# Fitting a minibinder's sheet to a Mesorhizobium DUF982 protein

A lone arginine in a loop stood out in this binding site, where the other residues were hydrophobic or uncharged and lay mostly in helices. The target was a DUF982 domain-containing protein from Mesorhizobium, and the binder was a 93-residue minibinder.

Target sequence: MSEFLPLKVKFADGKSMIVGCLTDVELALEGQWRNPEAHAYREALRLVKAAKNGECRPTVAFAAFVTAAGQQRLLQTTSPSAALGIFDIMAASIKQ

Starting binder sequence: EKLEILDVYLLSEVEEDGKKGTVMALFSIKDDEGNTIMLLFYMTKDENDNAKIEVEMIVDGKEVSEEEKKKYEDIIDEFAEKFIKIVKEAEKQ

Folding the sequences together gives this model.
């Protein structure tokens, strides 16, 4: 049973996985990312370690992970409609 | 009070019959004081169109308690309205 809303992640090398718990987040961060120097990616790495050590709740690490993966276009939504797929694009335009 | 929206993500999981589902939005925001605020909204619908909205709030990497959320009530309400608007627009498609 997953702790988070399950996300499908597709890495730069074309491999994919489902992320639904902190262990999945940790494993996904070991995949092939487009830019491992990105600030958001490094923050996600730091926060996963913090969450595993009990220094923050897993939700904090998950939020950081979603941010990092979204910025690098690694999130493959299982969107129920084309409208939500369009919203992924429109979500980037809403950050004004 | 001016809030800078840094990132917005909208994701959903809907049951096969289309009557139940969960929509999640993550807003990453910077306030006037330089705090990084992350709001994670969930909207869950059941088979009878009963909707429930929940929010998790993280300020500078730390979760805040329900009592502490009262200090941020205006920000939470503002972004809850944005979340609802985004979901309603997505449902029109």
């Amino acid at each position: 049973m997953s702790e988070f809303l399950p996300l499908k992640v597709k890495f730069a090398d074309g491999k994919s996985m489902i992320v639904g718990c902190l262990t999945d987040v940790e494993l996904a961060l070991e995949g092939q990312w487009r830019n491992p120097e990105a600030h958001a990616y490094r923050e996600a790495l730091r926060l996963v370690k913090a969450a595993k050590n009990g220094e923050c709740r897993p939700t904090v690490a998950f939020a950081a992970f979603v941010t990092a993966a979204g910025q690098q276009r690694l999130l493959q939504t299982t969107s129920p409609s084309a409208a939500l797929g369009i919203f992924d694009i429109m979500a980037a335009s809403i950050k004004q | 009070e001016k809030l800078e929206i840094l990132d917005v993500y909208l994701l959903s999981e809907v049951e096969e019959d289309g009557k139940k589902g969960t929509v999640m939005a993550l807003f990453s925001i910077k306030d006037d004081e330089g705090n990084t605020i992350m709001l994670l909204f969930y909207m869950t619908k059941d088979e009878n169109d009963n909707a429930k909205i929940e929010v998790e709030m993280i300020v500078d990497g730390k979760e805040v308690s329900e009592e502490e959320k009262k200090k941020y009530e205006d920000i939470i309400d503002e972004f809850a309205e944005k979340f609802i608007k985004i979901v309603k627009e997505a449902e029109k498609q």

All structures and changes in binding described here were predicted by computation, and none was checked by measurement. Each variant carried one substitution in the binder and was compared with the reference, meaning the best design up to that point. The first reference was the starting design, which could not be placed reliably on the target.

## The binder's helix, strands and a loop

Val87Ile, in the binder's helix, was predicted to leave complex formation about the same, and it was not kept. Isoleucine added one carbon to an already branched, hydrophobic side chain and made no lasting contact with the target.

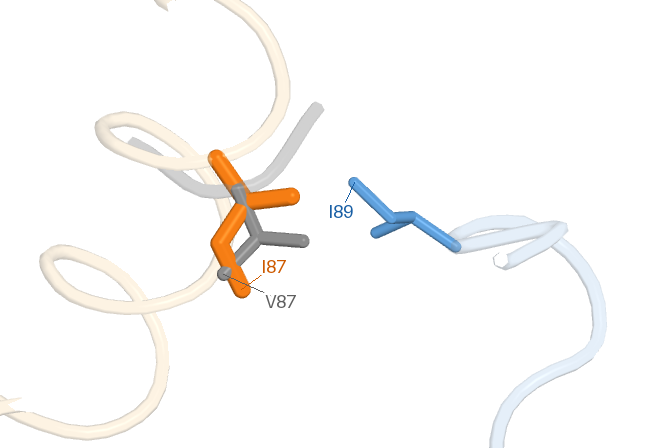
Val87Ile near target Ile89, with the old binder overlaid on the new pose, the old side chain in gray, the new one in orange and the target residue in blue. Only one of the repeated predictions is pictured each time, with dashes for its possible hydrogen bonds; the text follows the consensus of the predictions, so the two can differ.

For this binder, Leu11Gly in the first strand was predicted to hinder binding, so leucine stayed. Neither version had a dependable pose from which to read contacts. Glycine removed a hydrophobic side chain and generally suits strands poorly, and either effect could have contributed.

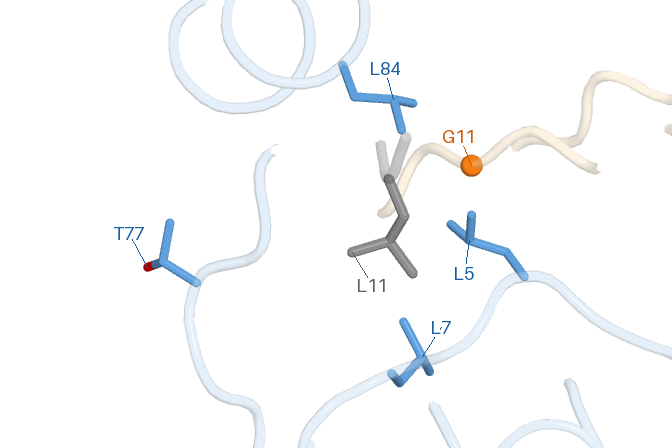
Leu11Gly with target Leu5, Leu7, Thr77 and Leu84.

The Ile86Met variant's computed affinity was roughly maintained, and the reference did not change. From the binder's helix, the longer, more flexible methionine only grazed target Phe87. Methionine can pack well against an aromatic ring, but this contact was presumably too light to matter.

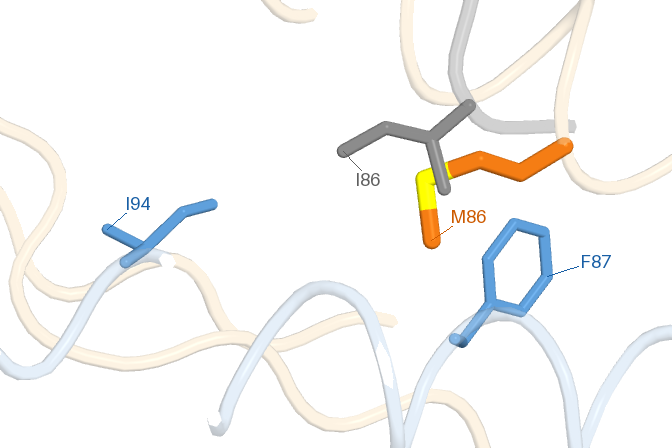
Ile86Met with target Phe87 and Ile94.

Thr22Trp, in the second strand, likely disfavored complex formation according to the prediction, and it was dropped. The binder had no reliable placement before or after. The large indole ring may have been hard to accommodate in place of threonine, though no contacts were available to show this.

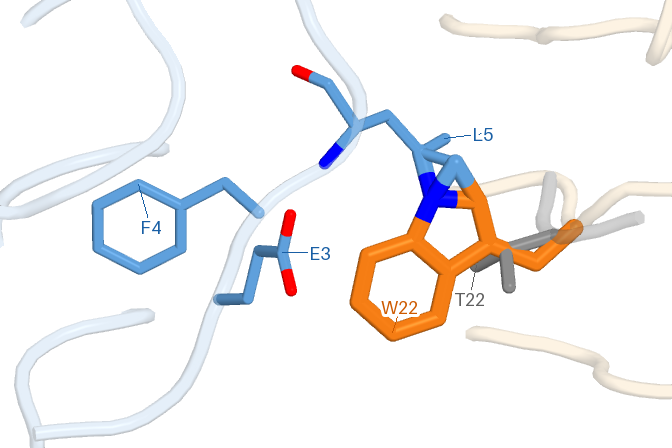
Thr22Trp with target Glu3, Phe4 and Leu5, the old binder overlaid on the new pose.

In the fourth strand, Ile58Leu hindered modelled binding and was set aside. Both poses were uncertain, leaving the cause open. Since the two side chains are the same size, shape was a plausible factor: isoleucine branches next to the backbone, which tends to favor a strand.

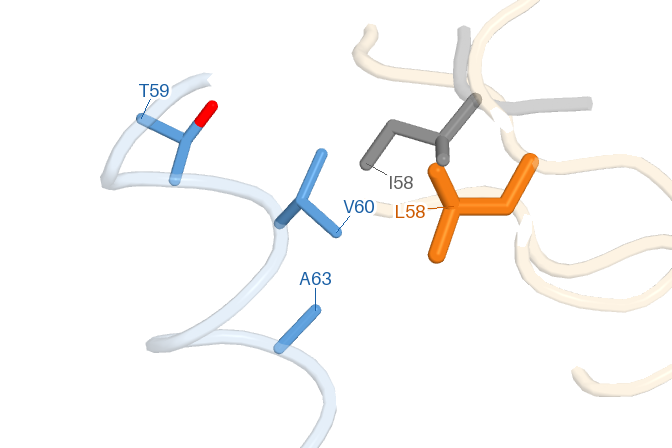
Ile58Leu with target Thr59, Val60 and Ala63.

The Glu63Tyr variant's predicted affinity decreased, so glutamate was retained. The substitution exchanged a negative charge in a binder loop for a neutral aromatic ring. Losing the charge may have mattered, but neither design docked clearly enough to identify a partner for it.

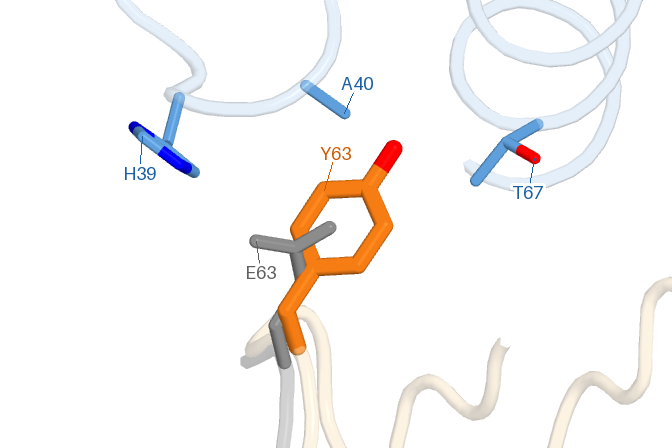
Glu63Tyr with target His39, Ala40 and Thr67, the old binder overlaid on the new pose.

## Beside the target's N-terminal loop

Glu13Ala, in the first strand, was predicted to favor complex formation, and this variant became the reference. Where the glutamate version had lacked a clear pose, the new alanine packed against target Leu5. A methyl group probably suited that hydrophobic neighbor better than a long side chain ending in a carboxylate, which is costly to remove from water.

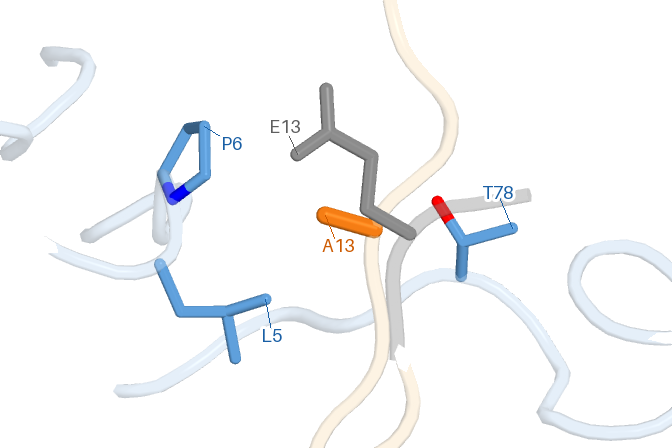
Glu13Ala with target Leu5, Pro6 and Thr78, the old binder overlaid on the new pose.

For the binder now carrying Ala13, Thr22Ile hindered predicted binding and was not adopted. Binder Thr22 had also rested against target Leu5, whereas the isoleucine variant had no trustworthy pose. A more hydrophobic residue might seem a natural partner for leucine, but the results with isoleucine and tryptophan suggested either limited room or a role for the threonine hydroxyl.

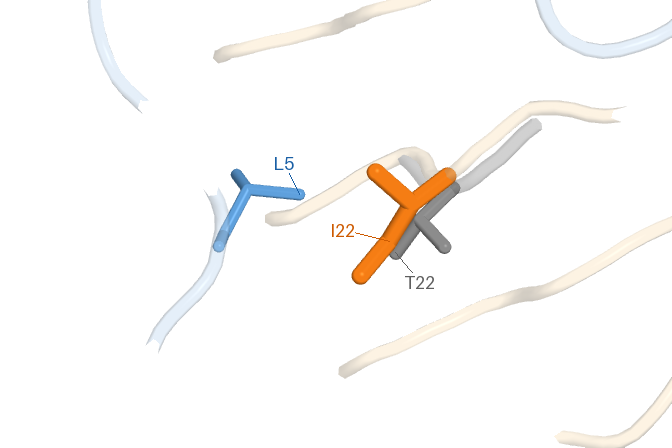
Thr22Ile with target Leu5, the variant overlaid on the earlier design's pose.

## The middle strands and the target's helices

The Leu26Ala variant's computed affinity decreased sharply, and leucine was kept. From the second strand, binder Leu26 had packed against Ala63 and Val66 on a target helix. With alanine there, the complex lost its defined arrangement. Those two target side chains are short, so the binder probably needed leucine's reach to fill the space over them.

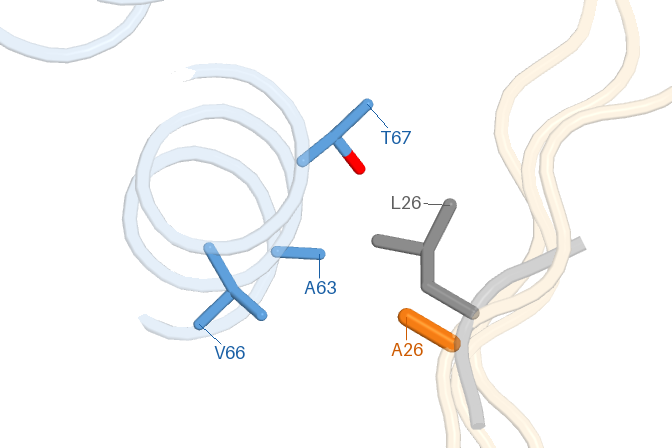
Leu26Ala with target Ala63, Val66 and Thr67.

Met38Arg, in the third strand, left predicted complex formation essentially unaffected and was not carried forward. Methionine had lain against target Ala63, while arginine formed a salt bridge with target Glu43. The pose shifted, bringing binder Ile5 onto target Ile94 and binder Val8 onto target Phe87. The new interactions apparently did no more than compensate for the arrangement they replaced.

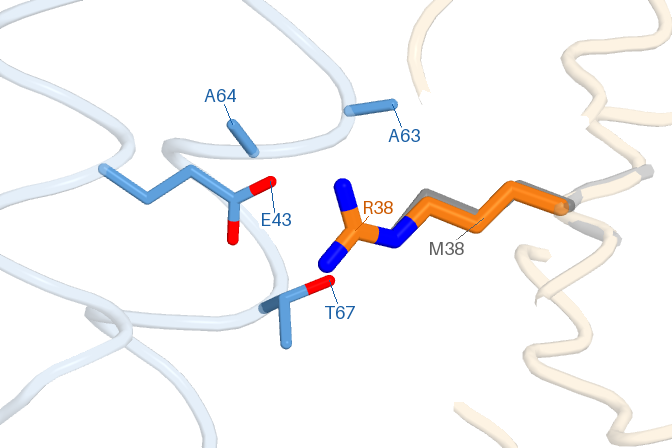
Met38Arg with target Glu43, Ala63, Ala64 and Thr67, the old binder overlaid on the new pose.

Further along the third strand, Met43Tyr was predicted to help binding, making Glu13Ala + Met43Tyr the reference. Methionine had made no persistent target contact, but tyrosine packed against target Leu84. The binder also moved, and its Tyr9 gained contact with target Thr67. Binder Ser12 formed hydrogen bonds through its backbone to target Thr77 and with the backbone of target Ser79. The benefit may have come from this reseating as much as from the aromatic ring's own packing.

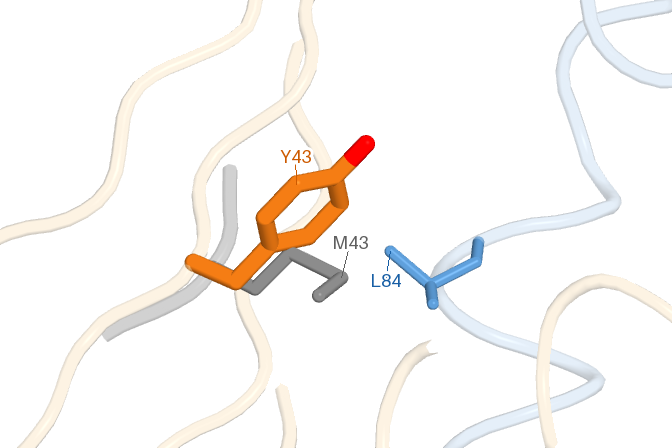
Met43Tyr with target Leu84.

## Along the first and second strands

The Thr22Glu variant's modelled affinity fell steeply, and the substitution was discarded. Threonine had still been packed against target Leu5, and with glutamate the binder could no longer be placed with confidence. All three replacements tried here were larger than threonine, consistent with a tight space. Glutamate also brought a charge toward the leucine, possibly recreating the mismatch that Glu13Ala seemed to have relieved.

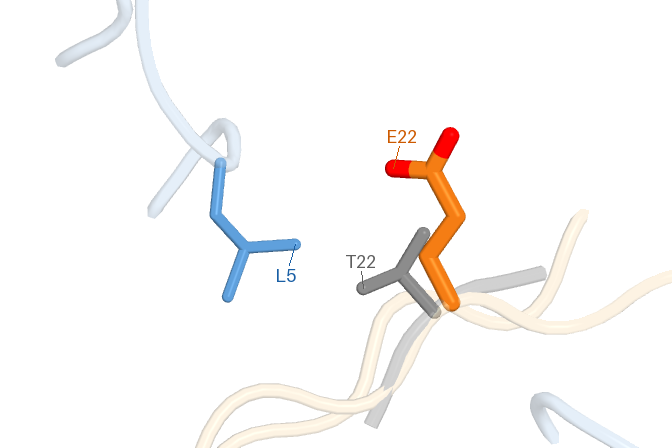
Thr22Glu with target Leu5, the variant overlaid on the earlier design's pose.

Leu10Gln, in the first strand, was expected to strongly disfavor complex formation, so the reference stood. Leucine had packed against target Pro80, while the glutamine variant had no settled pose. A polar amide was probably a poor substitute for a hydrocarbon side chain against the nonpolar proline ring.

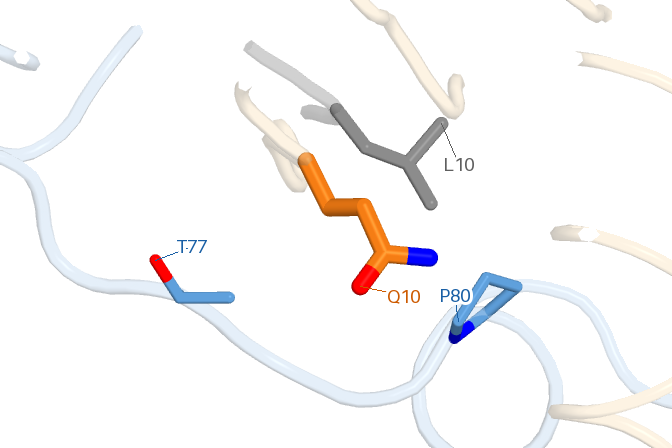
Leu10Gln with target Thr77 and Pro80.

On the same strand, Asp7Thr hindered computed binding and was not kept. Aspartate had only brushed target Thr67 and Gln71, and threonine held no consistent contact at all. Such light contacts explained little, although the carboxylate may have been the better partner for those polar side chains.

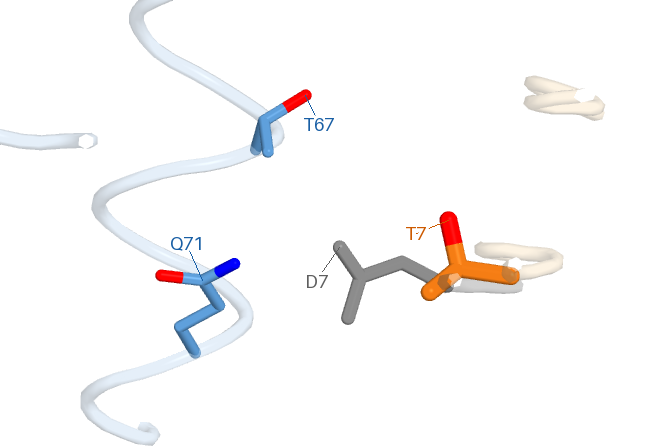
Asp7Thr with target Thr67 and Gln71.

The Lys20Met variant's predicted affinity decreased greatly, and lysine stayed. Neither side chain at this second-strand position touched the target consistently, yet the pose changed. Binder Glu63 gained contact with target Val60, and binder Ile86 with target Phe87. Meanwhile, binder Leu10 and Leu11 came away from target Pro80 and Leu75, respectively, and binder Ser12 lost its backbone hydrogen bond to target Thr77. The first-strand losses seemed to outweigh the gains, but the contacts did not reveal why the binder moved.

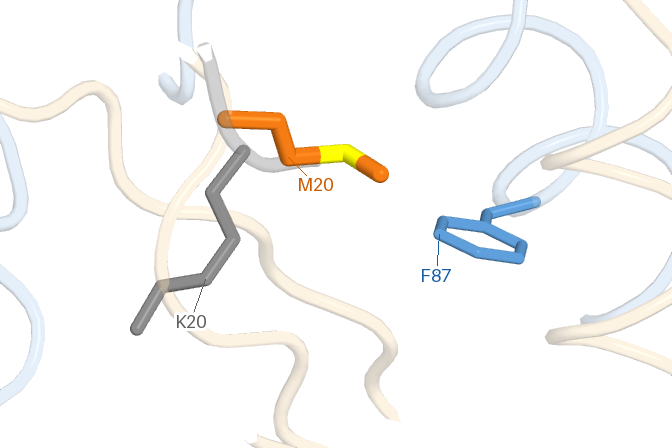
Lys20Met with target Phe87.

Tyr9Gln, in the first strand, likely favored complex formation as modelled, and it joined the reference. Tyrosine had packed against target Val66, Thr67 and Gly70, and glutamine kept the contacts with Val66 and Gly70. Elsewhere, binder Ala13 lost contact with target Pro6, and binder Leu40 with target Ala63. Those losses did not account for an improvement. One possibility was that a slimmer, flexible side chain fitted the target helix more easily than a rigid ring.

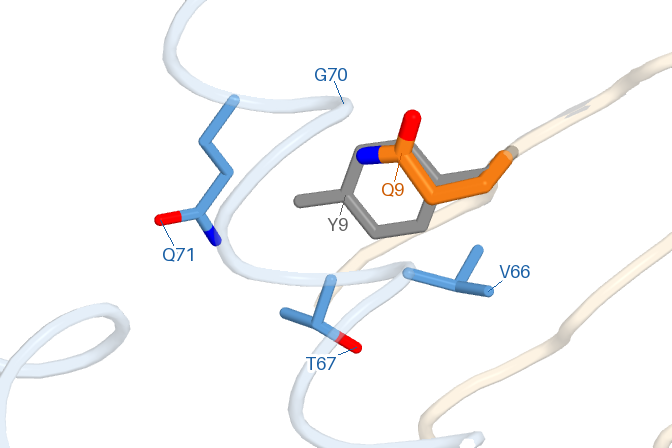
Tyr9Gln with target Val66, Thr67, Gly70 and Gln71, the old binder overlaid on the new pose.

## The interface as a whole

The best design was Glu13Ala + Met43Tyr + Tyr9Gln. Its predicted binding was far better than that of the starting design, and its interface was modelled with confidence.

Final binder sequence: EKLEILDVQLLSAVEEDGKKGTVMALFSIKDDEGNTIMLLFYYTKDENDNAKIEVEMIVDGKEVSEEEKKKYEDIIDEFAEKFIKIVKEAEKQ

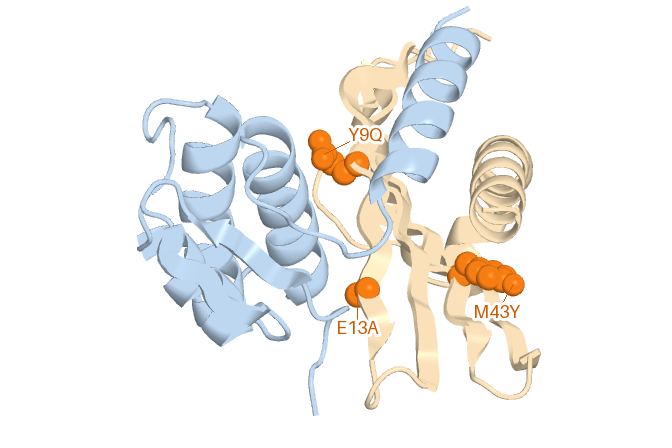
The whole final complex, with the target in pale blue, the binder in pale orange and the side chains that differ from the start as orange spheres.

The binder's first strand carried much of the interface. Its Ile5 and Leu10 met target Ile94 and Phe87, respectively, while its Leu11 lay against target Leu7, Val66, Leu75 and Thr77. Binder Ala13, Glu15, Thr22 and Met24 gathered around target Leu5. Binder Gln9, Met24, Leu26, Met38, Leu40 and Ile58 covered the helical face running from target Thr59 to Gly70.

Binder Asp7 formed a hydrogen bond with target Gln71, and binder Glu63 made a salt bridge with the site's arginine, Arg57. In hindsight, this structure offered plausible reasons for the predicted losses with Leu11Gly, Ile58Leu, Glu63Tyr and Asp7Thr, although those variants were made on earlier references.

Overall, the predictions favored a sheet that brought hydrophobic side chains to this target, with leucine at binder positions 10, 11 and 26 and isoleucine at 58. Beside target Leu5 they favored small, uncharged residues, namely binder Ala13 and Thr22. They also preferred acidic side chains at binder positions 7 and 63, glutamine over tyrosine at 9, and tyrosine over methionine at 43, even though Tyr43 was not among the final contacts. The changes they argued against were shortening Leu11 or Leu26, making position 10 polar, enlarging Thr22, placing glutamate at 13 or 22, and exchanging Lys20 for methionine.